# Design review: a minibinder for a Synergistales putative pre-16S rRNA nuclease

The starting design was a 74-residue helical minibinder lying across a putative pre-16S rRNA nuclease from Synergistales.

Target sequence: MTEGRVLALDLGTVRVGVALSDPTRRFAQPLDVLPAQENWIQRVRELVVTHQVTLVLVGLPTRTDGTAGPEVERVRGWTEELRQGIPQVPIQFYDERFTTRIAQQALLAGDVSRKGRKQRVDKVAAAVLLQGFLDGGCTGGRSS

Starting design: DDIYFALLEFYAEKILAKLKREPGPPEGYEYVLDFIKDFEDDVDDEDDEEEEAFRKALREAKRYLERALRRRRR

A model of the two together, with the target as the first chain:
Amino acid sequence: MTEGRVLALDLGTVRVGVALSDPTRRFAQPLDVLPAQENWIQRVRELVVTHQVTLVLVGLPTRTDGTAGPEVERVRGWTEELRQGIPQVPIQFYDERFTTRIAQQALLAGDVSRKGRKQRVDKVAAAVLLQGFLDGGCTGGRSS
Amino acid sequence: DDIYFALLEFYAEKILAKLKREPGPPEGYEYVLDFIKDFEDDVDDEDDEEEEAFRKALREAKRYLERALRRRRR
């Protein structure tokens, strides 16, 4: 039985990358990039309703050696604010150690693109993260 | 350096490999095909070799998805 769409978020200080799965949770696609300085939580609430999202996945930027830096704490804090805005939808962390090296590089690169590609990088990186979760049978990594 | 196109090429190849292994129902194919079409409309920088290579890979994936959709009509 299908479980409904998964919405994946790559939370950053400037931008929030957004990807969305199909209803059968087989394929991820890049969806949008939200300005972090705007009410991105309200935009996420709208996306959850519009696409009938049943699970939100948040990338957790654990370093490759498994240690957590200040960036992990920022993501956890932003996720608590998000949880208050979408209390009806479970949120699960996805540890970035489960992604490929190329996706990790893209998630860290941040501010390189000059042709609007920076916006597209963030949502594509979110899609690669989500695809890794889907390929792992939707059990990937840890729950929060 | 163009991490963006490397990431997109990796993503496209991963999706294509999955489709060849697990053909699946047509709704998933349509979803991915819509993404590919959206990206094709945005890519028009033809002086970038890495972008050109990615566009070729994307066309191949698109062709595969369209064939798979036709085969999966019931």

Binder helix 1 ran along the target's helical face, with L7 among target I102, A103, A106, V124, A125 and V128. The end of that helix met target R26 and F27, while binder helix 2 covered the strand residues Q29 and P30 of the target. Every structure and binding outcome here was computed, and none was measured.

## 1. Y11T and I15L

Binder Y11 hydrogen-bonded to the target A28 backbone and touched P30, A127 and V128, while binder I15 met target F27 and Q131. Taken together, the changes appeared to disfavor predicted binding, and no reliable pose emerged. Threonine is probably too short to replace the ring, though leucine may share the blame.

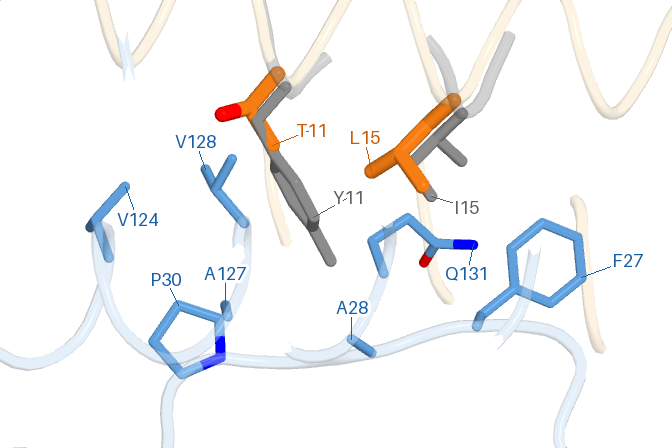
Y11T and I15L near target F27, A28 and V128, with old side chains gray, new ones orange and target residues blue. Each close-up shows one of several predicted models, with close polar atoms joined by dashes; only those that persist from model to model count as bonds in the text.

## 2. F10N and E22D

Binder F10 rested on target T100 and I102, and the binder E22 backbone bonded to target R26. The variant's predicted affinity was roughly maintained, and the starting design stayed. N10 only grazed the target and D22 lost steady contact, while binder D1 gained a salt bridge to target R117. Neither original contact seemed essential.

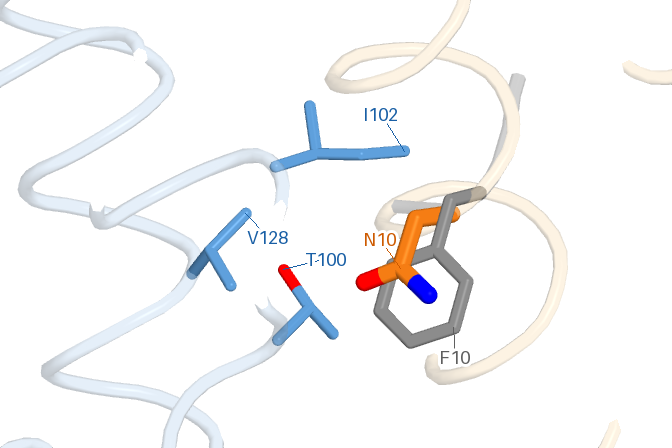
F10N beside target T100, I102 and V128.

## 3. Y4R, A6G and Y11F

Binder Y4 lay against target R117, R120 and V121, A6 touched target I102, and Y11 bonded to the target backbone. This candidate was predicted to bind more weakly than the working design and had no dependable pose. Each change was suspect: arginine faced other arginines, glycine destabilizes helices, and phenylalanine lacks the bonding hydroxyl.

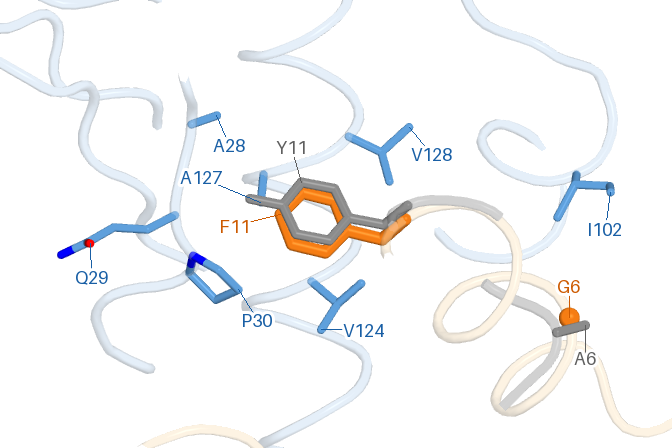
Y11F and A6G with target A28, I102 and V128.

## 4. G28A and Y31S

In binder helix 2, G28 grazed target F27, and Y31 bonded to the backbone of target L20 and S21. For predicted binding the pair was beneficial, and it became the working design. A28 settled against target F27, while S31 kept only target Q29. Binder L7 and Y11 gained target V121 and V124, respectively, though I15 and V32 left target F27. Alanine may have steadied the helix while adding nonpolar contact, but neither change was isolated.

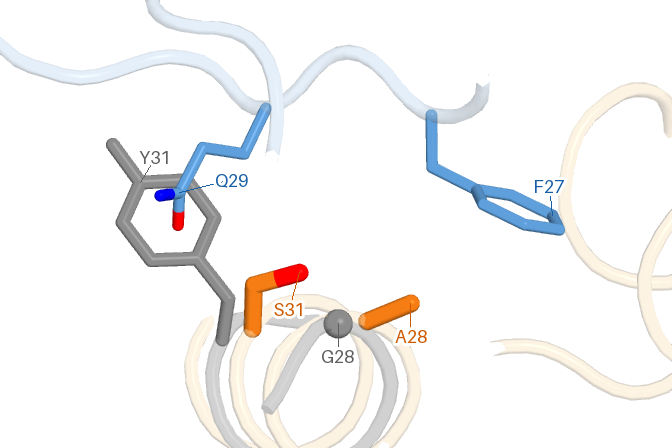
Y31S and G28A near target F27 and Q29, with the old binder laid onto the new pose.

## 5. I15F and L19W

Binder I15 touched target Q131, and L19 touched target F27. The changes made the binder bind far worse in the prediction, leaving no credible pose. Two bulky aromatics probably crowded the space around target F27.

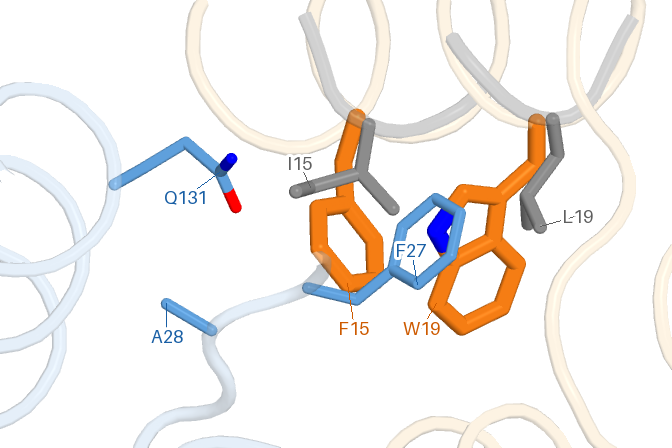
I15F and L19W near target F27, A28 and Q131.

## 6. K18D and E27L

Binder K18 bonded to the target R26 backbone and paired with target D135, while binder E27 paired with target R5. Together, the changes appeared to disfavor modelled binding, and the pose was unresolved. Neither new side chain could supply the old salt bridge, and aspartate would likely repel target D135.

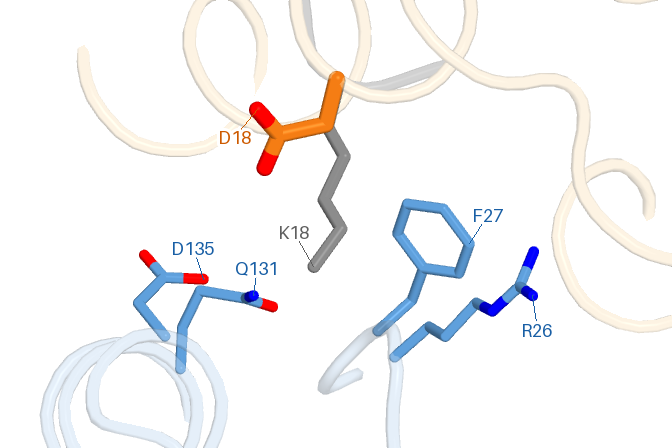
K18D with target R26, F27 and D135.

## 7. Y11H, K14R, G24F and D42E

Binder Y11 bonded to target A28, K14 paired with target D135, G24 skimmed target R26 and F27, and D42 paired with target R117. Predicted affinity increased, and all four changes were carried forward.

The pose shifted. H11 kept the backbone bond and reached target Q131, R14 retained its salt bridge, F24 lay against target R26 and F27, and E42 switched to target R120. Preserving the polar links while covering more of the target loop plausibly helped, though no single change can be credited.

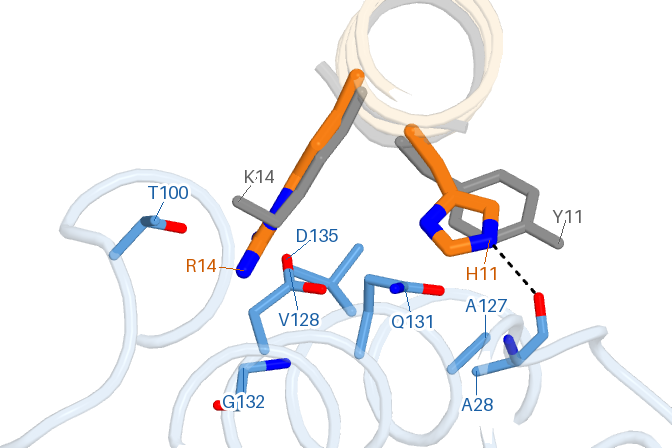
Y11H and K14R with target A28, Q131 and D135.

## 8. D2Q and H11K

Binder D2 only brushed target R117, whereas H11 bonded to target A28 and nestled against A127, V128 and Q131. This candidate was expected to bind far more weakly than the working design, and no trustworthy pose was found. Lysine was the likelier cause: it can donate hydrogen bonds, but a flexible, charged chain is a poor substitute for a ring in this largely nonpolar spot.

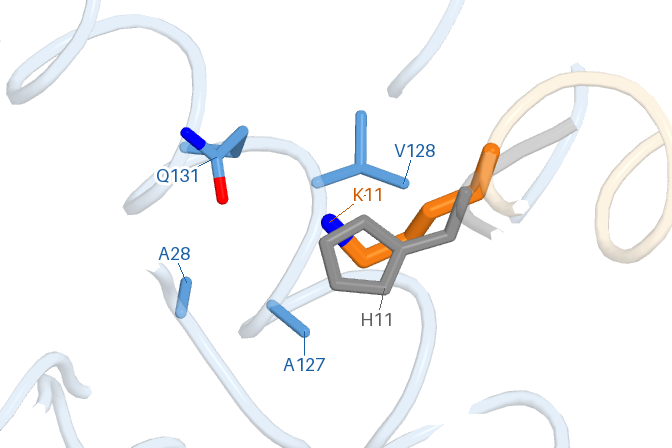
H11K among target A28, A127, V128 and Q131.

## 9. I3Y, F10D, F35N and E50M

Binder I3 touched target Q105 and A106, F10 covered target T100, I102 and V128, F35 met target Q29 and P30, and E50 had no steady contact. For predicted binding the set was about inconsequential, and it was not kept. Y3 extended to target A109, D10 hydrogen-bonded to target T100, N35 retained target Q29, and M50 stayed clear. The new contacts may have offset the lost aromatic packing.

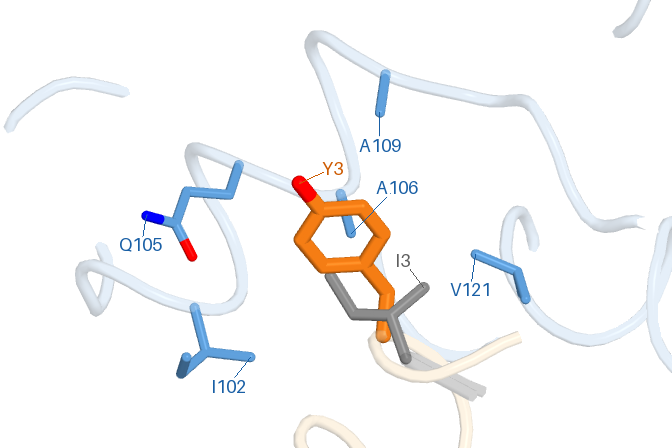
I3Y beside target Q105, A106 and A109.

## 10. F5P, L8K and F10Y

Binder F5 leaned on target R117, L8 on target V124, and F10 on target T100, I102 and V128. The changes made modelled binding worse. Y10 preserved the phenylalanine's contacts, but P5 and K8 no longer held the target. Proline probably disturbed helix 1, and lysine was ill suited to a valine neighbor.

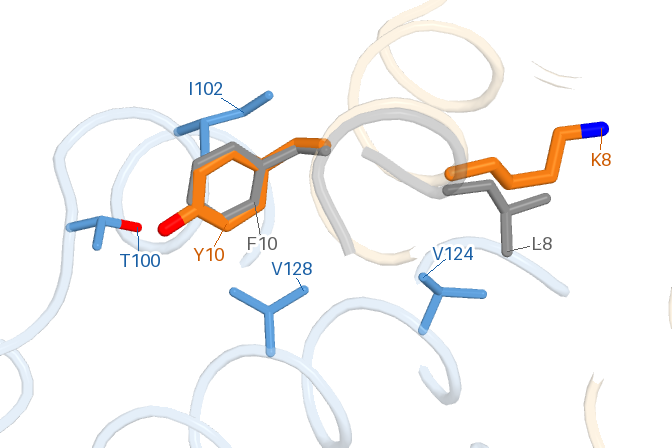
F10Y and L8K with target T100, I102, V124 and V128.

## 11. L7F, F10G, I15R and A28L

Binder L7 filled the target's hydrophobic patch around A103 and A125, with F10 alongside, while binder I15 and A28 touched target F27. As a set, the changes appeared to strongly disfavor predicted binding, and no convincing pose remained. Larger residues at 7, 15 and 28 may have overfilled close-fitting sites, while glycine may have loosened the helix.

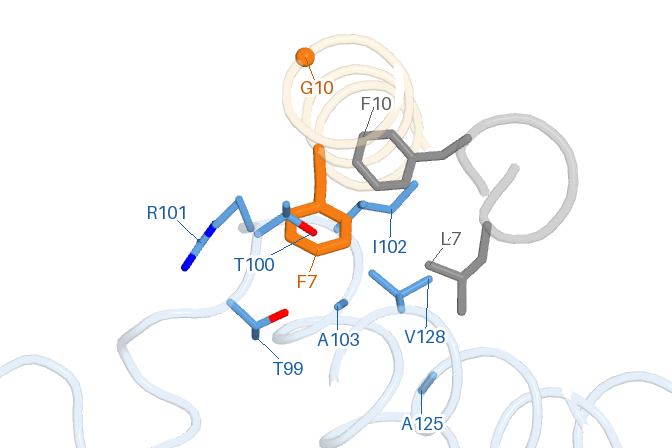
L7F and F10G near target I102, A103 and A125, with the variant laid onto the earlier design's pose.

## 12. I15T and K18E

Binder I15 touched target F27 and Q131, and K18 linked the target R26 backbone and D135. Computed affinity decreased sharply, with no settled pose. As in candidate 6, an acid at 18 would face target D135, suggesting repulsion. Threonine also offered less nonpolar surface to target F27.

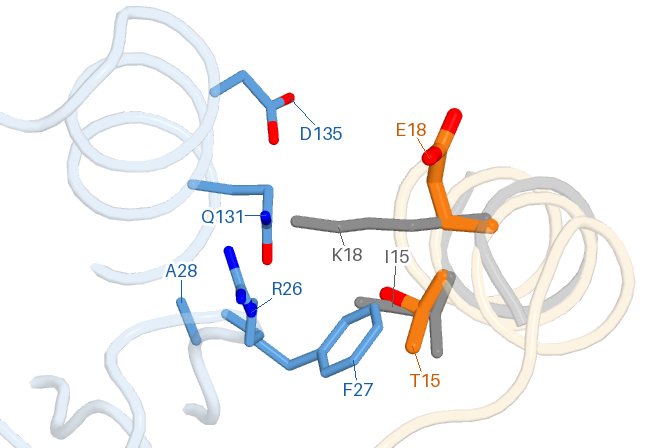
K18E and I15T with target R26, F27 and D135.

## 13. D2N, Y4K, R14Q and F24Y

Binder D2 grazed target R117, and Y4 spanned target R117, R120, V121 and V124. Binder R14 paired with target D135, and F24 covered target R26 and F27. This candidate was predicted to bind far more weakly than the working design and could not be placed reliably. Another positive charge at 4 likely clashed with the target's arginines, and glutamine could not form the salt bridge.

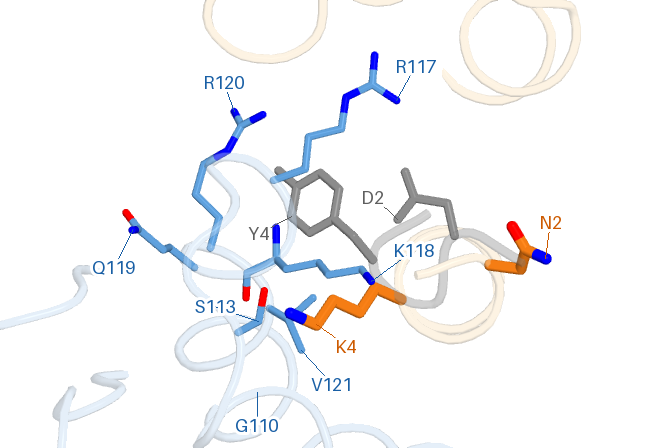
Y4K and D2N near target R117, R120 and V121, with the variant laid onto the earlier design's pose.

## 14. L19M, E27P and E46Y

Binder L19 touched target F27, binder E27 touched target P23, and E46 had no steady partner. For predicted binding the changes were beneficial, and all entered the working design. P27 met target P23 and T24, and binder S31 gained a hydrogen bond to target Q29. Neither M19 nor Y46 made steady contact. Proline may suit the start of helix 2, but the contacts did not settle the cause.

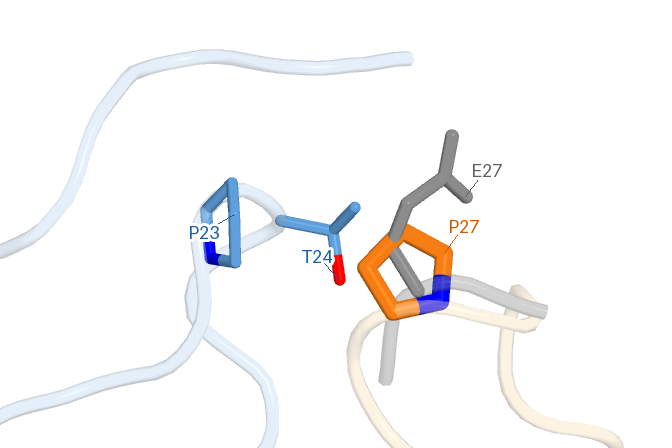
E27P against target P23 and T24.

## 15. S31H and F35M

Binder S31 bonded to target Q29, and F35 lay on target F27 and P30. The pair made predicted binding far worse. Yet H31 bonded to the backbone of target L20, D22 and F27, and M35 touched target Q29 and P30. Binder E42 lost its salt bridge to target R120, but the contacts did not readily explain so large a drop.

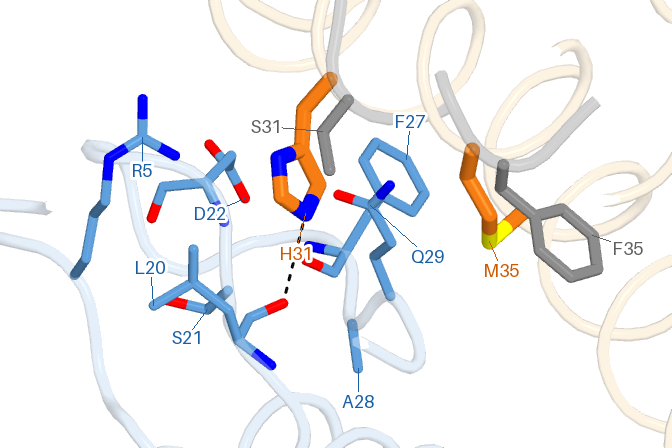
S31H and F35M near target L20, D22, F27 and Q29.

## 16. K20R and S31H

Binder K20 had no steady target contact, and S31 bonded to target Q29. Together, the changes appeared to strongly disfavor modelled binding. R20 stayed off the target, while H31 bonded to target R5 and the backbone of L20 and D22. Again, added hydrogen bonds did not bring a better prediction, and the reason was unclear.

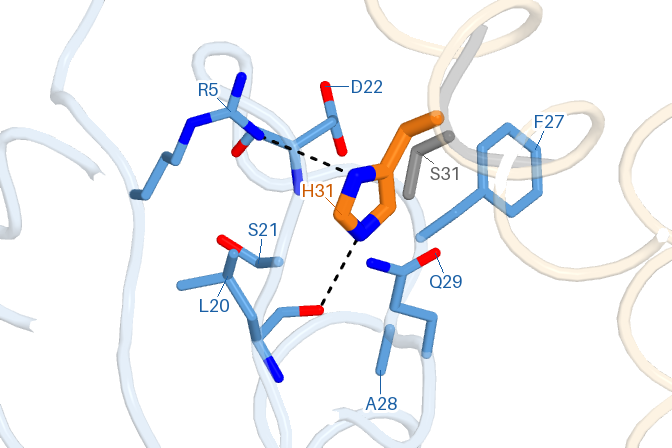
S31H with target R5, L20, D22 and F27.

## 17. S31H and A57L

Binder S31 bonded to target Q29, while A57 in helix 3 had no steady target contact. The variant's predicted affinity increased, and it became the working design. H31 bonded to the target L20 backbone and touched S21, D22 and Q29, while L57 stayed off the interface.

Unlike in candidates 15 and 16, the histidine neither touched target F27 nor bonded to the D22 backbone. Leucine may have altered the binder's own packing and so the ring's placement, but that is conjecture. Histidine's effect appeared to depend on its companion change.

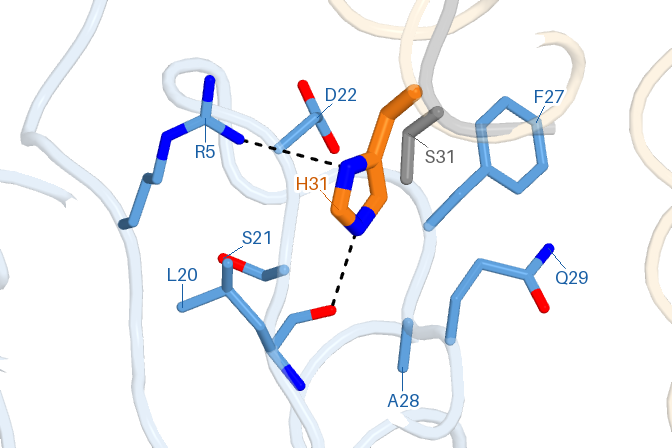
S31H with target L20, S21, D22 and Q29.

## 18. H11F and F35M

Binder H11 bonded to the target A28 backbone, and F35 rested on target Q29 and P30. This candidate was predicted to bind more weakly than the working design and was dropped. F11 and M35 kept the same neighbors, but the backbone bond vanished, as did binder D2's salt bridge to target R117. The missing donor at 11 was a plausible cause, although F35M also appeared in another weaker candidate.

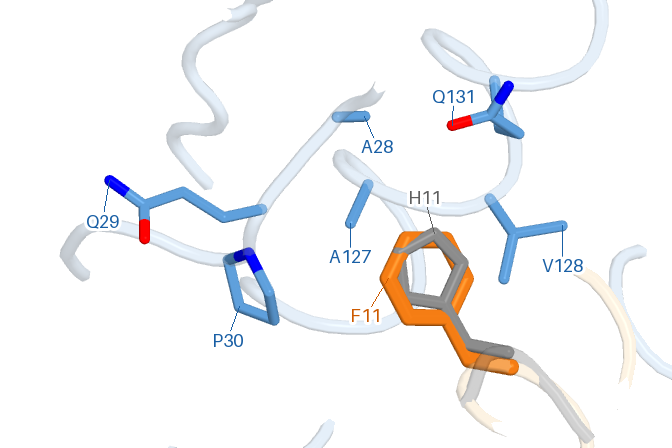
H11F with target A28, A127, V128 and Q131.

## The final design and what the target wants

Candidate 17 was the best overall, with a confidently modelled interface and far better predicted binding than the start. It carried Y11H, K14R, L19M, G24F, E27P, G28A, Y31H, D42E, E46Y and A57L.

Final design: DDIYFALLEFHAERILAKMKREPFPPPAYEHVLDFIKDFEDEVDDYDDEEEEAFRKLLREAKRYLERALRRRRR

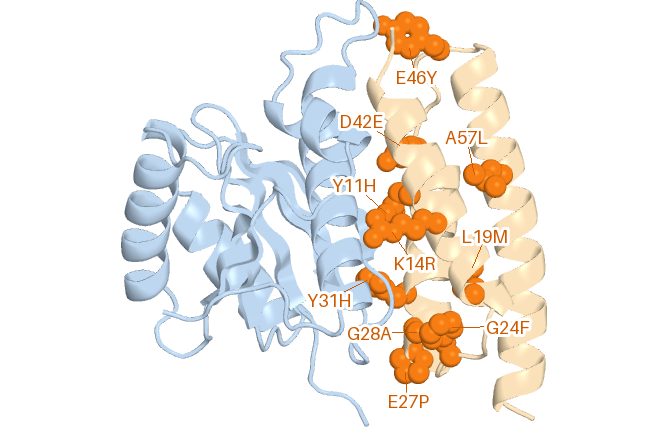
The final complex, with the target pale blue, the binder pale orange and side chains that differ from the start as orange spheres.

The predictions favor an intact helix 1 presenting Y4, L7 and L8 to the target's nonpolar face around V124. Binder position 11 appears to need a ring that can donate a hydrogen bond to the target A28 backbone, as histidine and tyrosine did. Positive side chains at 14 and 18 suit target D135, while binder D2, D48 and E51 complement target R117.

Around target F27, the predictions favor nonpolar contact from binder I15, M19, F24, A28 and V32. Every candidate that replaced I15 fared worse, although always with other changes. Binder position 10 tolerated small polar residues, and histidine at 31 was favored only alongside A57L.

Since changes always came in groups, each warning is an inference. The predictions argue against positive charge at binder positions 4, 8 and 11, acids at 18, extra bulk at 7 and 15, and new glycines or prolines within helix 1.